# Design review: a minibinder against a cytosolic fatty-acid binding domain

The binder covers two neighbouring features of its target, a protein containing a cytosolic fatty-acid binding domain. One is a largely hydrophobic helical face, and the other is a loop between two strands.

Target sequence: MEPFLGSWQLETSENFDNVLKELGVGFLTRQVYRISKPTFTVSRLEGCKYKMRSESTFKTTEFEFKLGEEFEEETPDGRTVKSTITIKGGTLKQVQVGEKTTYIDRVVEGNQLKTVSHLHPNFHHPPAFSCLQTPFFISVQVVQVGDVVSTRIYVKI

Starting binder, 67 residues: ESRRERAERMMRRIKRMLRALFRFMKKLDRNGDPDSPTVRIALRIFKILQRLFEKFQEFSEEEEEEQ

In silico complex, binder last:
């Protein structure tokens, strides 16, 4: 969990409107989310618990969880789902079970190296936004519902 | 009260308005015609308030950097 802790600012979002459409989110709500750039915060709590908080100017959602234990959450778009969060091979994996199942994978990348080739494993994430003189961290979120996939990139703040 | 504190107070007020408007817009999505003038007007107002919030945020950040 350590790499994921902290606050992250959404910078880019690809194809998220189609994910929301697949989940049955209405047109007007989708237009609001198209201009949304939420801050996403992951915190460690006592007793091996964690908290995730997503905050925008119009909606705040948060939940507490333990890895591997199912919990109930309300998604930012207003669905109530059963979620389980695990970590596998450096990937933070979330499954949201409702009328449709949503898979969310998160990977954190830091770039403090002159070459970036070893920072691009064989799964879905963009190239690092690296600067050889100024290290920064990005979080790549991949959201999947059926055959619809969205990639969202956060920068650590 | 400093200029930064006034800007932050305005941001909190605008955020409250955006949250109320968003709840209203969700009701429109469930019950309304997506092409109605009401839907278009609500979205326009939301975009204006969001831009205003961003301007106060930029002002607040500039005041912080100067200190």
């Amino acid at each position: 969990m350590e790499p994921f802790l902290g606050s992250w600012q959404l910078e880019t979002s690809e194809n998220f409107d189609n994910v929301l459409k697949e989940l049955g989110v209405g047109f007007l709500t989708r237009q609001v989310y198209r201009i949304s750039k939420p801050t996403f915060t992951v915190s460690r709590l006592e007793g091996c618990k964690y908290k995730m908080r997503s905050e925008s100017t119009f909606k705040t959602t948060e939940f507490e969880f333990k890895l591997g234990e199912e919990f109930e959450e309300e998604t930012p778009d207003g669905r109530t789902v059963k979620s389980t969060i695990t970590i596998k091979g450096g990937t933070l994996k979330q499954v949201q079970v409702g009328e449709k199942t949503t898979y969310i994978d998160r990977v954190v990348e830091g770039n403090q190296l002159k070459t970036v080739s070893h920072l691009h494993p064989n799964f879905h994430h963009p190239p690092a936004f690296s600067c050889l003189q100024t290290p920064f961290f990005i979080s790549v979120q991949v959201v999947q519902v059926g055959d619809v996939v969205s990639t969202r990139i956060y920068v650590k703040i | 009260e400093s200029r930064r504190e006034r800007a932050e107070r305005m941001m909190r007020r605008i955020k409250r308005m955006l949250r109320a408007l968003f709840r209203f817009m969700k009701k429109l999505d469930r019950n309304g015609d997506p092409d109605s003038p009401t839907v278009r007007i609500a979205l326009r107002i939301f975009k204006i308030l969001q831009r205003l919030f961003e301007k106060f945020q930029e002002f607040s950040e500039e005041e912080e950097e100067e200190q």

The target's helical face runs from F27 to I35, just after G26. Its loop presents T57 and F58, flanked by E55 and S56 on one side and K59 and T60 on the other. The binder meets this surface with two helices and the loop joining them. Both chains have an L28, so the two are distinguished throughout.

Every structure and binding change here is computed, not measured. Each step adds one or more binder mutations to the running best, initially the starting design.

## 1. L18K

Scoring of L18K against the target places it below the running best in predicted binding. In the binder's first helix, L18 rests against target T57. Lysine keeps that contact and adds a hydrogen bond, but binder K15 loses its salt bridge to target E55, and binder Q50 no longer nestles against T57. One new hydrogen bond may not repay the cost of drawing a charged group out of water. The mutation is dropped.

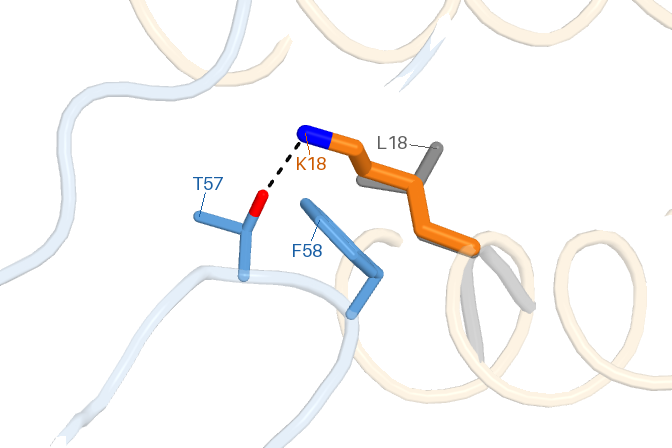
L18K beside target T57 and F58, with the old side chain in gray, the new one in orange and target residues in blue. Throughout, dashed lines are the polar contacts of just the one model drawn; the discussion ignores those that don't recur across predictions.

## 2. I14V

Carrying I14V, the binder forms a predicted interaction that roughly matches that of the running best. Neither side chain at this first-helix position makes a persistent contact with the target, so removing one carbon plausibly goes unnoticed. I14 stays.

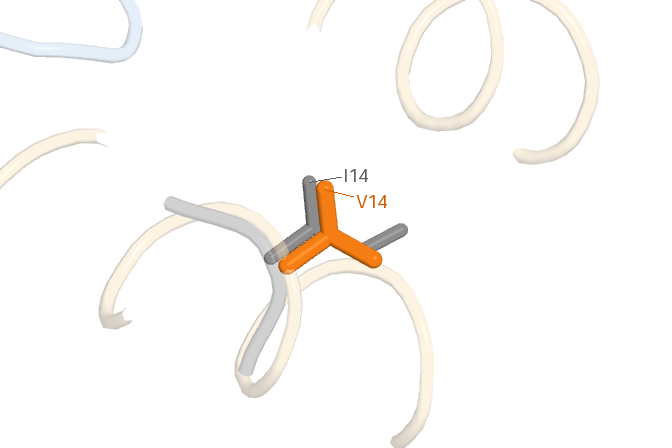
I14V, with no target residue close enough to be drawn.

## 3. V39G

The V39G variant is predicted to be a better binder than the running best. V39, in the second helix, lies against target L28, which glycine only grazes. Binder L43 also loses touch with that leucine, and the salt bridge from binder K15 to target E55 disappears.

These losses do not explain the gain. Removing the side chain may give target L28 room to settle, though glycine usually costs a helix some stability. V39G becomes the running best.

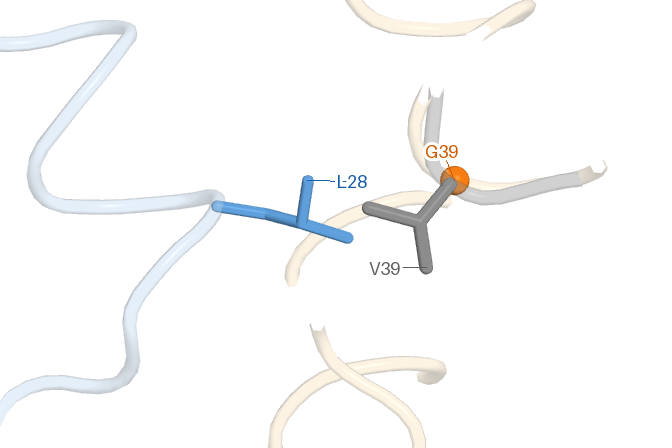
V39G beside target L28.

## 4. K26M

Given K26M, the model expects essentially unaltered binding. K26, in the first helix, puts its positive charge near target K59. Methionine removes that pairing and only brushes target T29, D77 and G78. Binder F22 gains a contact with target K59, and binder L43 regains target L28. The apparent repulsion may cost little, perhaps because water screens it. The mutation is not kept at this step.

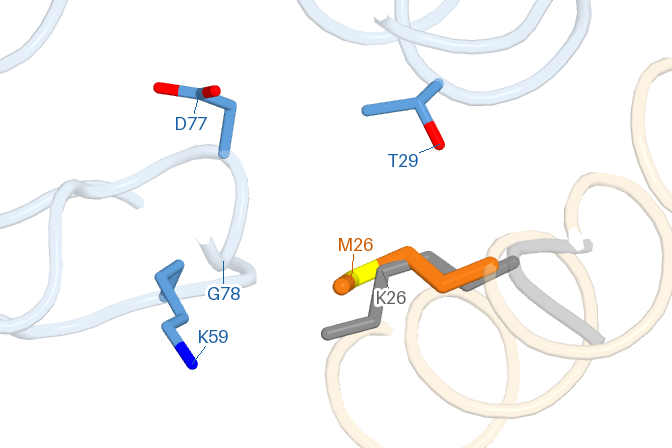
K26M with target T29, K59, D77 and G78.

## 5. F22K/L28K/D29S

Our calculations indicate that F22K/L28K/D29S strongly disfavors complex formation, and the variant cannot be placed reliably on the target. In the running best, binder F22 sits among target T29, V32, Y33 and F58, and the two L28 side chains meet. Binder D29 hydrogen-bonds to the backbone of target F27, L28 and T29, and to the T29 side chain.

A carboxylate suits the exposed backbone NH groups at the start of a helix, and serine lacks its charge and reach. The lysines, meanwhile, bring charge to hydrophobic contacts. Any of these first-helix changes could be responsible, and all are discarded.

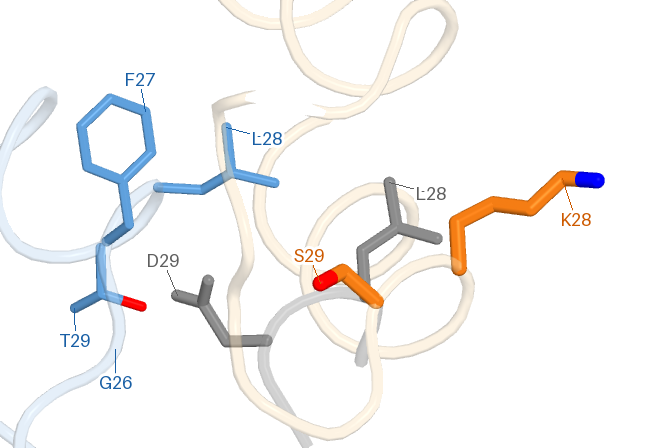
D29S and L28K near target G26, F27, L28 and T29, with the variant laid onto the earlier design's pose.

## 6. M25H/L28M/Q50R

With M25H/L28M/Q50R, predicted target engagement is greatly reduced, and no trustworthy bound arrangement emerges. Binder M25 ordinarily covers target L28 and V32, next to the binder's own L28. In the second helix, Q50 touches and hydrogen-bonds to target T57. Histidine is more polar and less pliable than methionine, and arginine is longer than glutamine and charged. Either could fit poorly, but the three effects cannot be separated here. None is retained.

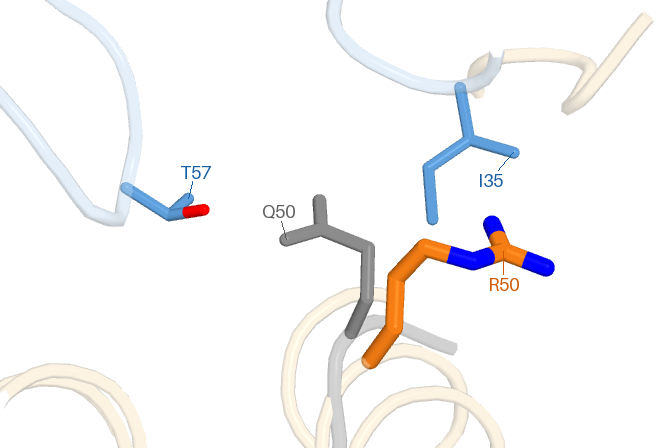
Q50R near target I35 and T57, with the variant laid onto the earlier design's pose.

## 7. F53Y

Scoring places F53Y about level with the running best in predicted binding. Both rings lean on target T57 from the second helix, and the added hydroxyl makes no hydrogen bond to the target. Binder F22 picks up a contact with target K59, without evident benefit. F53 stays.

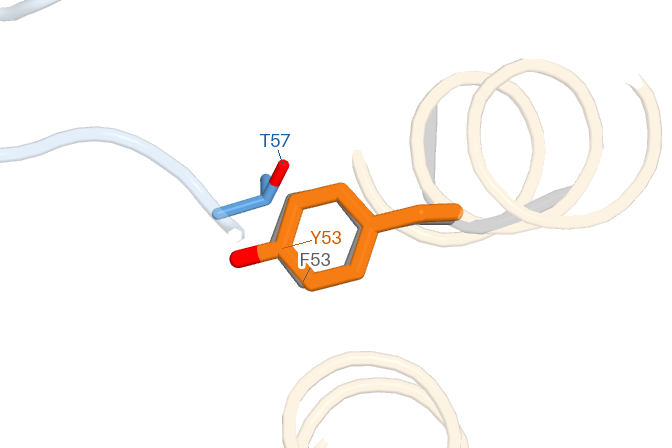
F53Y beside target T57.

## 8. L28M

Carrying L28M, the binder is expected to hold the target about as well as the running best does. Methionine preserves the hydrophobic contact with target L28, which binder L43 now also reaches. Being tolerated alone, L28M is unlikely to be the main cause of the loss in step 6. Leucine is kept.

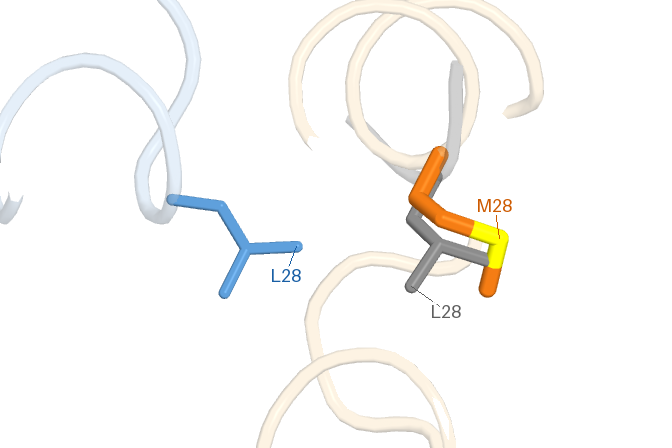
Binder L28M beside target L28.

## 9. F22L/K26A/L43Y

The F22L/K26A/L43Y variant is predicted to be a far worse binder than the running best. Binder L22 keeps target V32 and F58 but loses T29 and Y33. A26 removes the charge near target K59 and scarcely reaches T29. In the second helix, L43 touches target Q31, while Y43 adds a hydrogen bond to its backbone and a contact with V32.

The tyrosine may crowd the helical face despite these additions, or the smaller residues may leave it poorly covered. No mutation can be singled out, and the set is dropped.

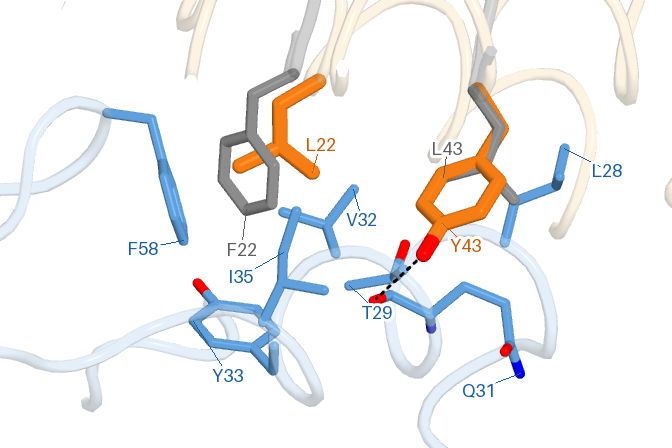
F22L and L43Y with target L28, T29, Q31, V32, Y33, I35 and F58.

## 10. R19I/M25F/D29R

Given R19I/M25F/D29R, the model expects sharply diminished binding and finds no dependable placement. In the running best, binder R19 lies against target F58, M25 covers target L28 and V32, and D29 holds the start of the target helix. Arginine at 29 reverses the charge facing those backbone groups, making it a plausible culprit. The rigid ring at 25 and the shorter side chain at 19 may also contribute. The running best stands.

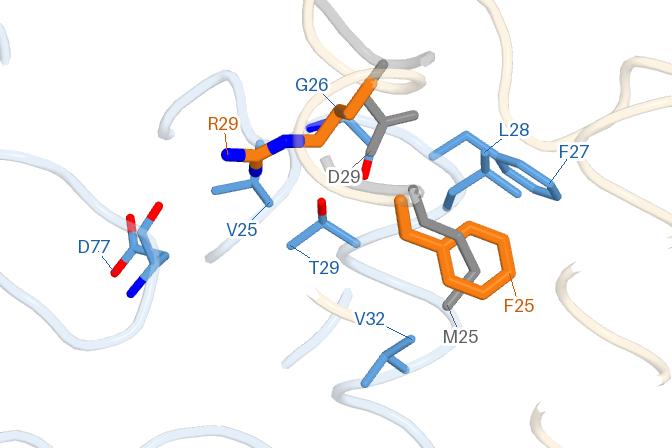
D29R and M25F near target G26 to T29 and V32, with the variant laid onto the earlier design's pose.

## 11. R19H/M25D/K26Q

Our calculations indicate that R19H/M25D/K26Q heavily disfavors the complex, whose geometry is left uncertain. Aspartate at binder position 25 would put a charge against target L28 and V32, and histidine at 19 lacks arginine's reach toward target F58. K26Q removes a charge that seemed dispensable in step 4. Suspicion therefore falls on positions 19 and 25, without separating them. All three mutations are discarded.

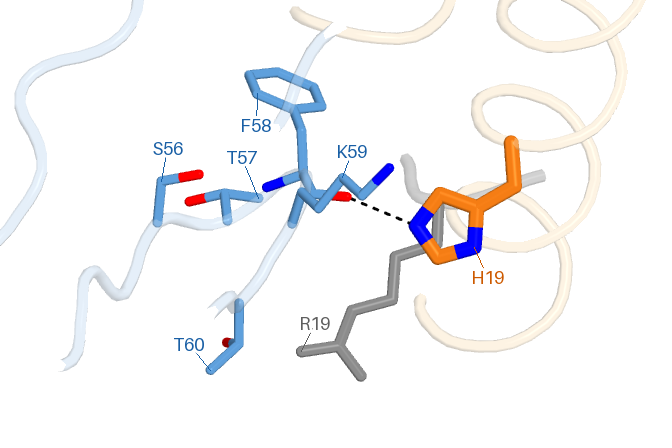
R19H with target S56, T57, F58, K59 and T60.

## 12. F22Y/D29E/F53Y

With F22Y/D29E/F53Y, predicted engagement falls below that of the running best. Binder Y22 keeps target V32, Y33 and F58 but loses T29. E29 reproduces the aspartate's hydrogen bonds, and Y53 still rests on target T57.

Elsewhere, binder K26 leaves target K59 for a hydrogen bond to the D77 backbone. Binder L43 and Q50 gain target L28 and I35 respectively, while binder P34 loses target F27. Since F53Y alone is neutral, the hydroxyl at 22 or the extra length at 29 is the likelier cost. The set is not kept.

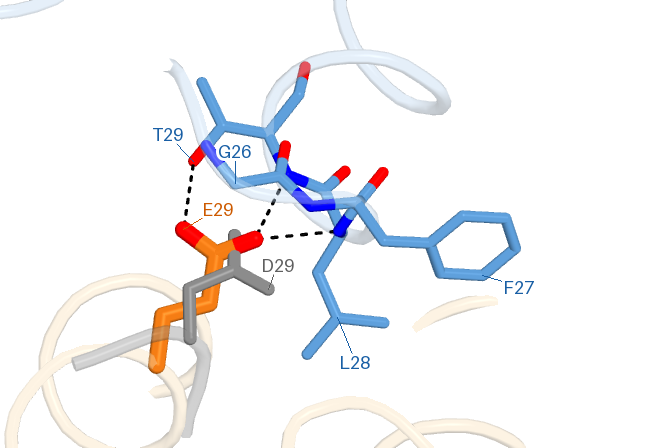
D29E with target G26, F27, L28 and T29.

## 13. K15R

Scoring of K15R puts its predicted binding roughly level with the running best. Both long, positive side chains lie against target T57 from the first helix, so the exchange changes little at the interface. K15 stays.

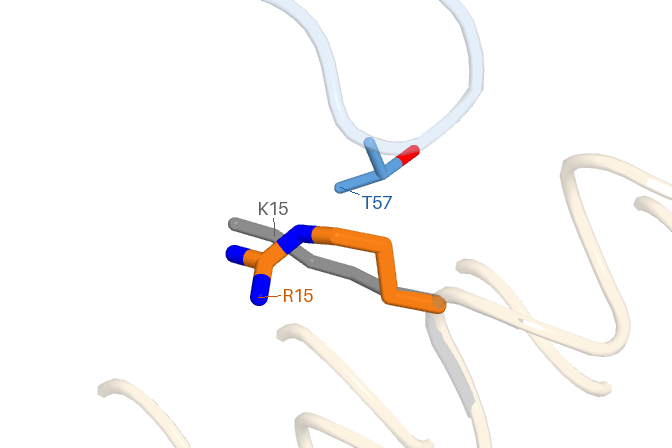
K15R beside target T57.

## 14. K26M/P34A/I41A

Carrying K26M/P34A/I41A, the binder forms a stronger predicted interaction than the running best. M26 removes the charge near target K59 and just skims T29. In the binder's loop, P34 touches target F27, whereas A34 meets target L28. Position 41, in the second helix, has no lasting target contact before or after. Binder R19 gains a hydrogen bond to the target S56 backbone and a contact with K59.

Replacing proline may let the loop adjust, and removing the lysine may help R19 approach K59. Yet K26M alone is neutral, and no single mutation can take the credit. All three join V39G in the running best.

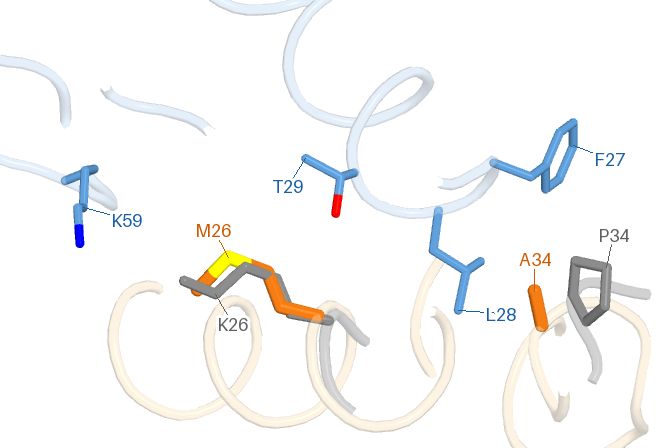
P34A and K26M with target F27, L28, T29 and K59.

## 15. A34M/G39D/Q50N

The A34M/G39D/Q50N variant is predicted to bind much more weakly than the running best. Binder M34 loses alanine's contact with target L28, and D39 presses against that leucine where glycine leaves room. N50 keeps the hydrogen bond to target T57 but loses glutamine's close fit against I35 and T57. A carboxylate beside leucine is a plausible penalty, consistent with a preference for little bulk at 39, but it is not isolated. The set is dropped.

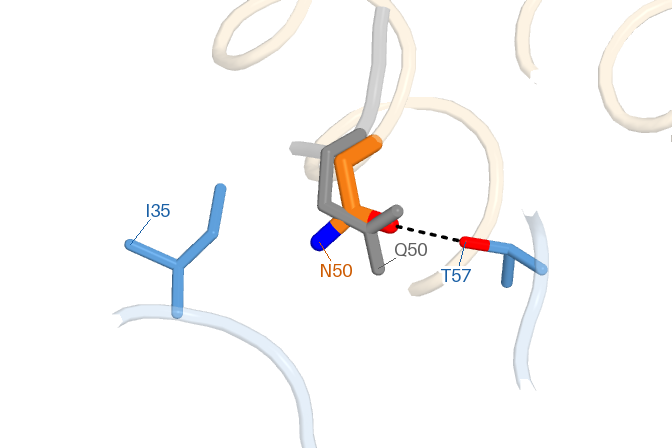
Q50N with target I35 and T57.

## 16. F22L/K47M/Q50T

Given F22L/K47M/Q50T, the model expects about the same binding. Binder L22 retains target V32, F58 and K59 but gives up T29 and Y33. In the second helix, M47 loses lysine's faint contact with target I35, while T50 keeps I35 and loses T57, including the hydrogen bond.

Binder L18 now reaches target F58, and binder M26 settles against T29, which may compensate for the smaller residue at 22. F22L is thus tolerable in this setting and need not explain step 9. With no gain, the mutations are not kept.

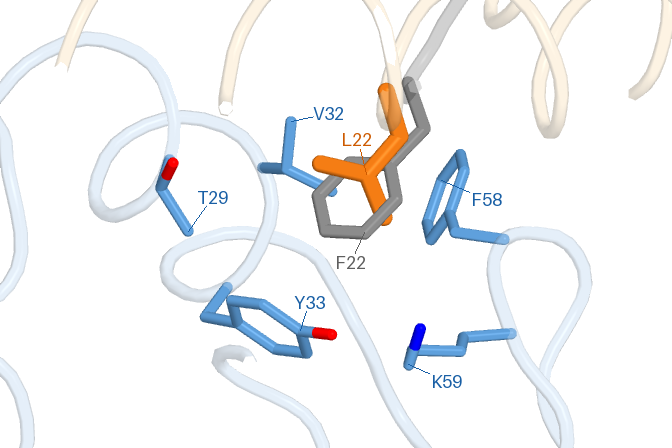
F22L with target T29, V32, Y33, F58 and K59.

## 17. F53Y

Our calculations indicate that F53Y is roughly neutral toward complex formation on this background too. Tyrosine lies against target T57 as phenylalanine does, suggesting that the shared ring supplies the contact. F53 stays.

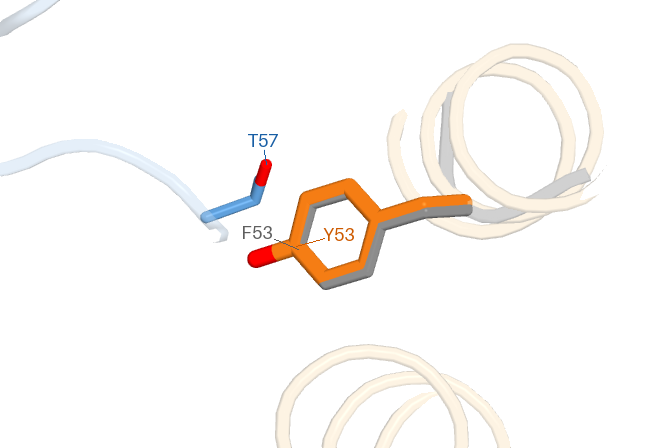
F53Y next to target T57.

## The final design

The overall best comes from step 14 and carries K26M/P34A/V39G/I41A. It is predicted to bind far better than the starting design, and its interface is modelled with confidence.

Final sequence: ESRRERAERMMRRIKRMLRALFRFMMKLDRNGDADSPTGRAALRIFKILQRLFEKFQEFSEEEEEEQ

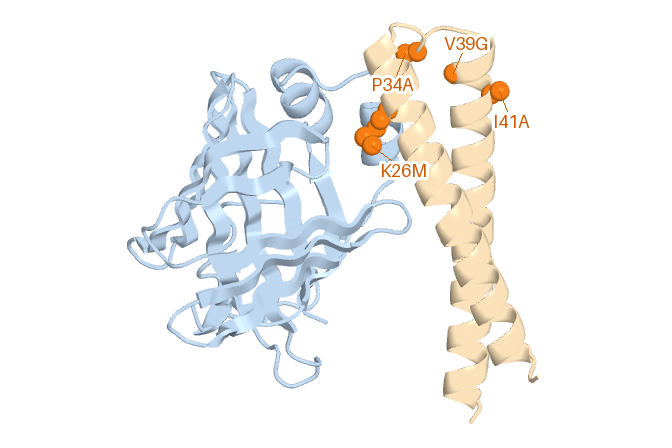
The whole final complex, with the target in pale blue, the binder in pale orange and side chains that differ from the start as orange spheres.

## What this target wants

The predictions favor hydrophobic cover over the target's L28, V32, Y33, I35 and F58, supplied by binder F22, M25, L28 and F46. Position 28 accepts methionine, and 22 accepts leucine in one setting. F46 is never varied, so its importance is inferred from contacts alone.

Two polar residues flank this cover. Binder D29 caps the start of the target helix. Binder R19 spans target S56 to T60 and, in the final design, forms a salt bridge with E55. Every variant changing position 19, 25 or 29 is predicted to bind worse, always with other mutations present, so keeping them is the cautious choice.

Around target T57, the predictions favor leucine over lysine at binder position 18, and accept lysine or arginine at 15 and either phenylalanine or tyrosine at 53. The hydrogen bond from binder Q50 appears dispensable in one combination.

Near target L28, they favor little bulk: glycine at binder position 39 and, as part of a set, alanine at 34 with M26 and A41. They argue against placing charge on the hydrophobic face, and against treating an extra hydrogen bond as an improvement in itself.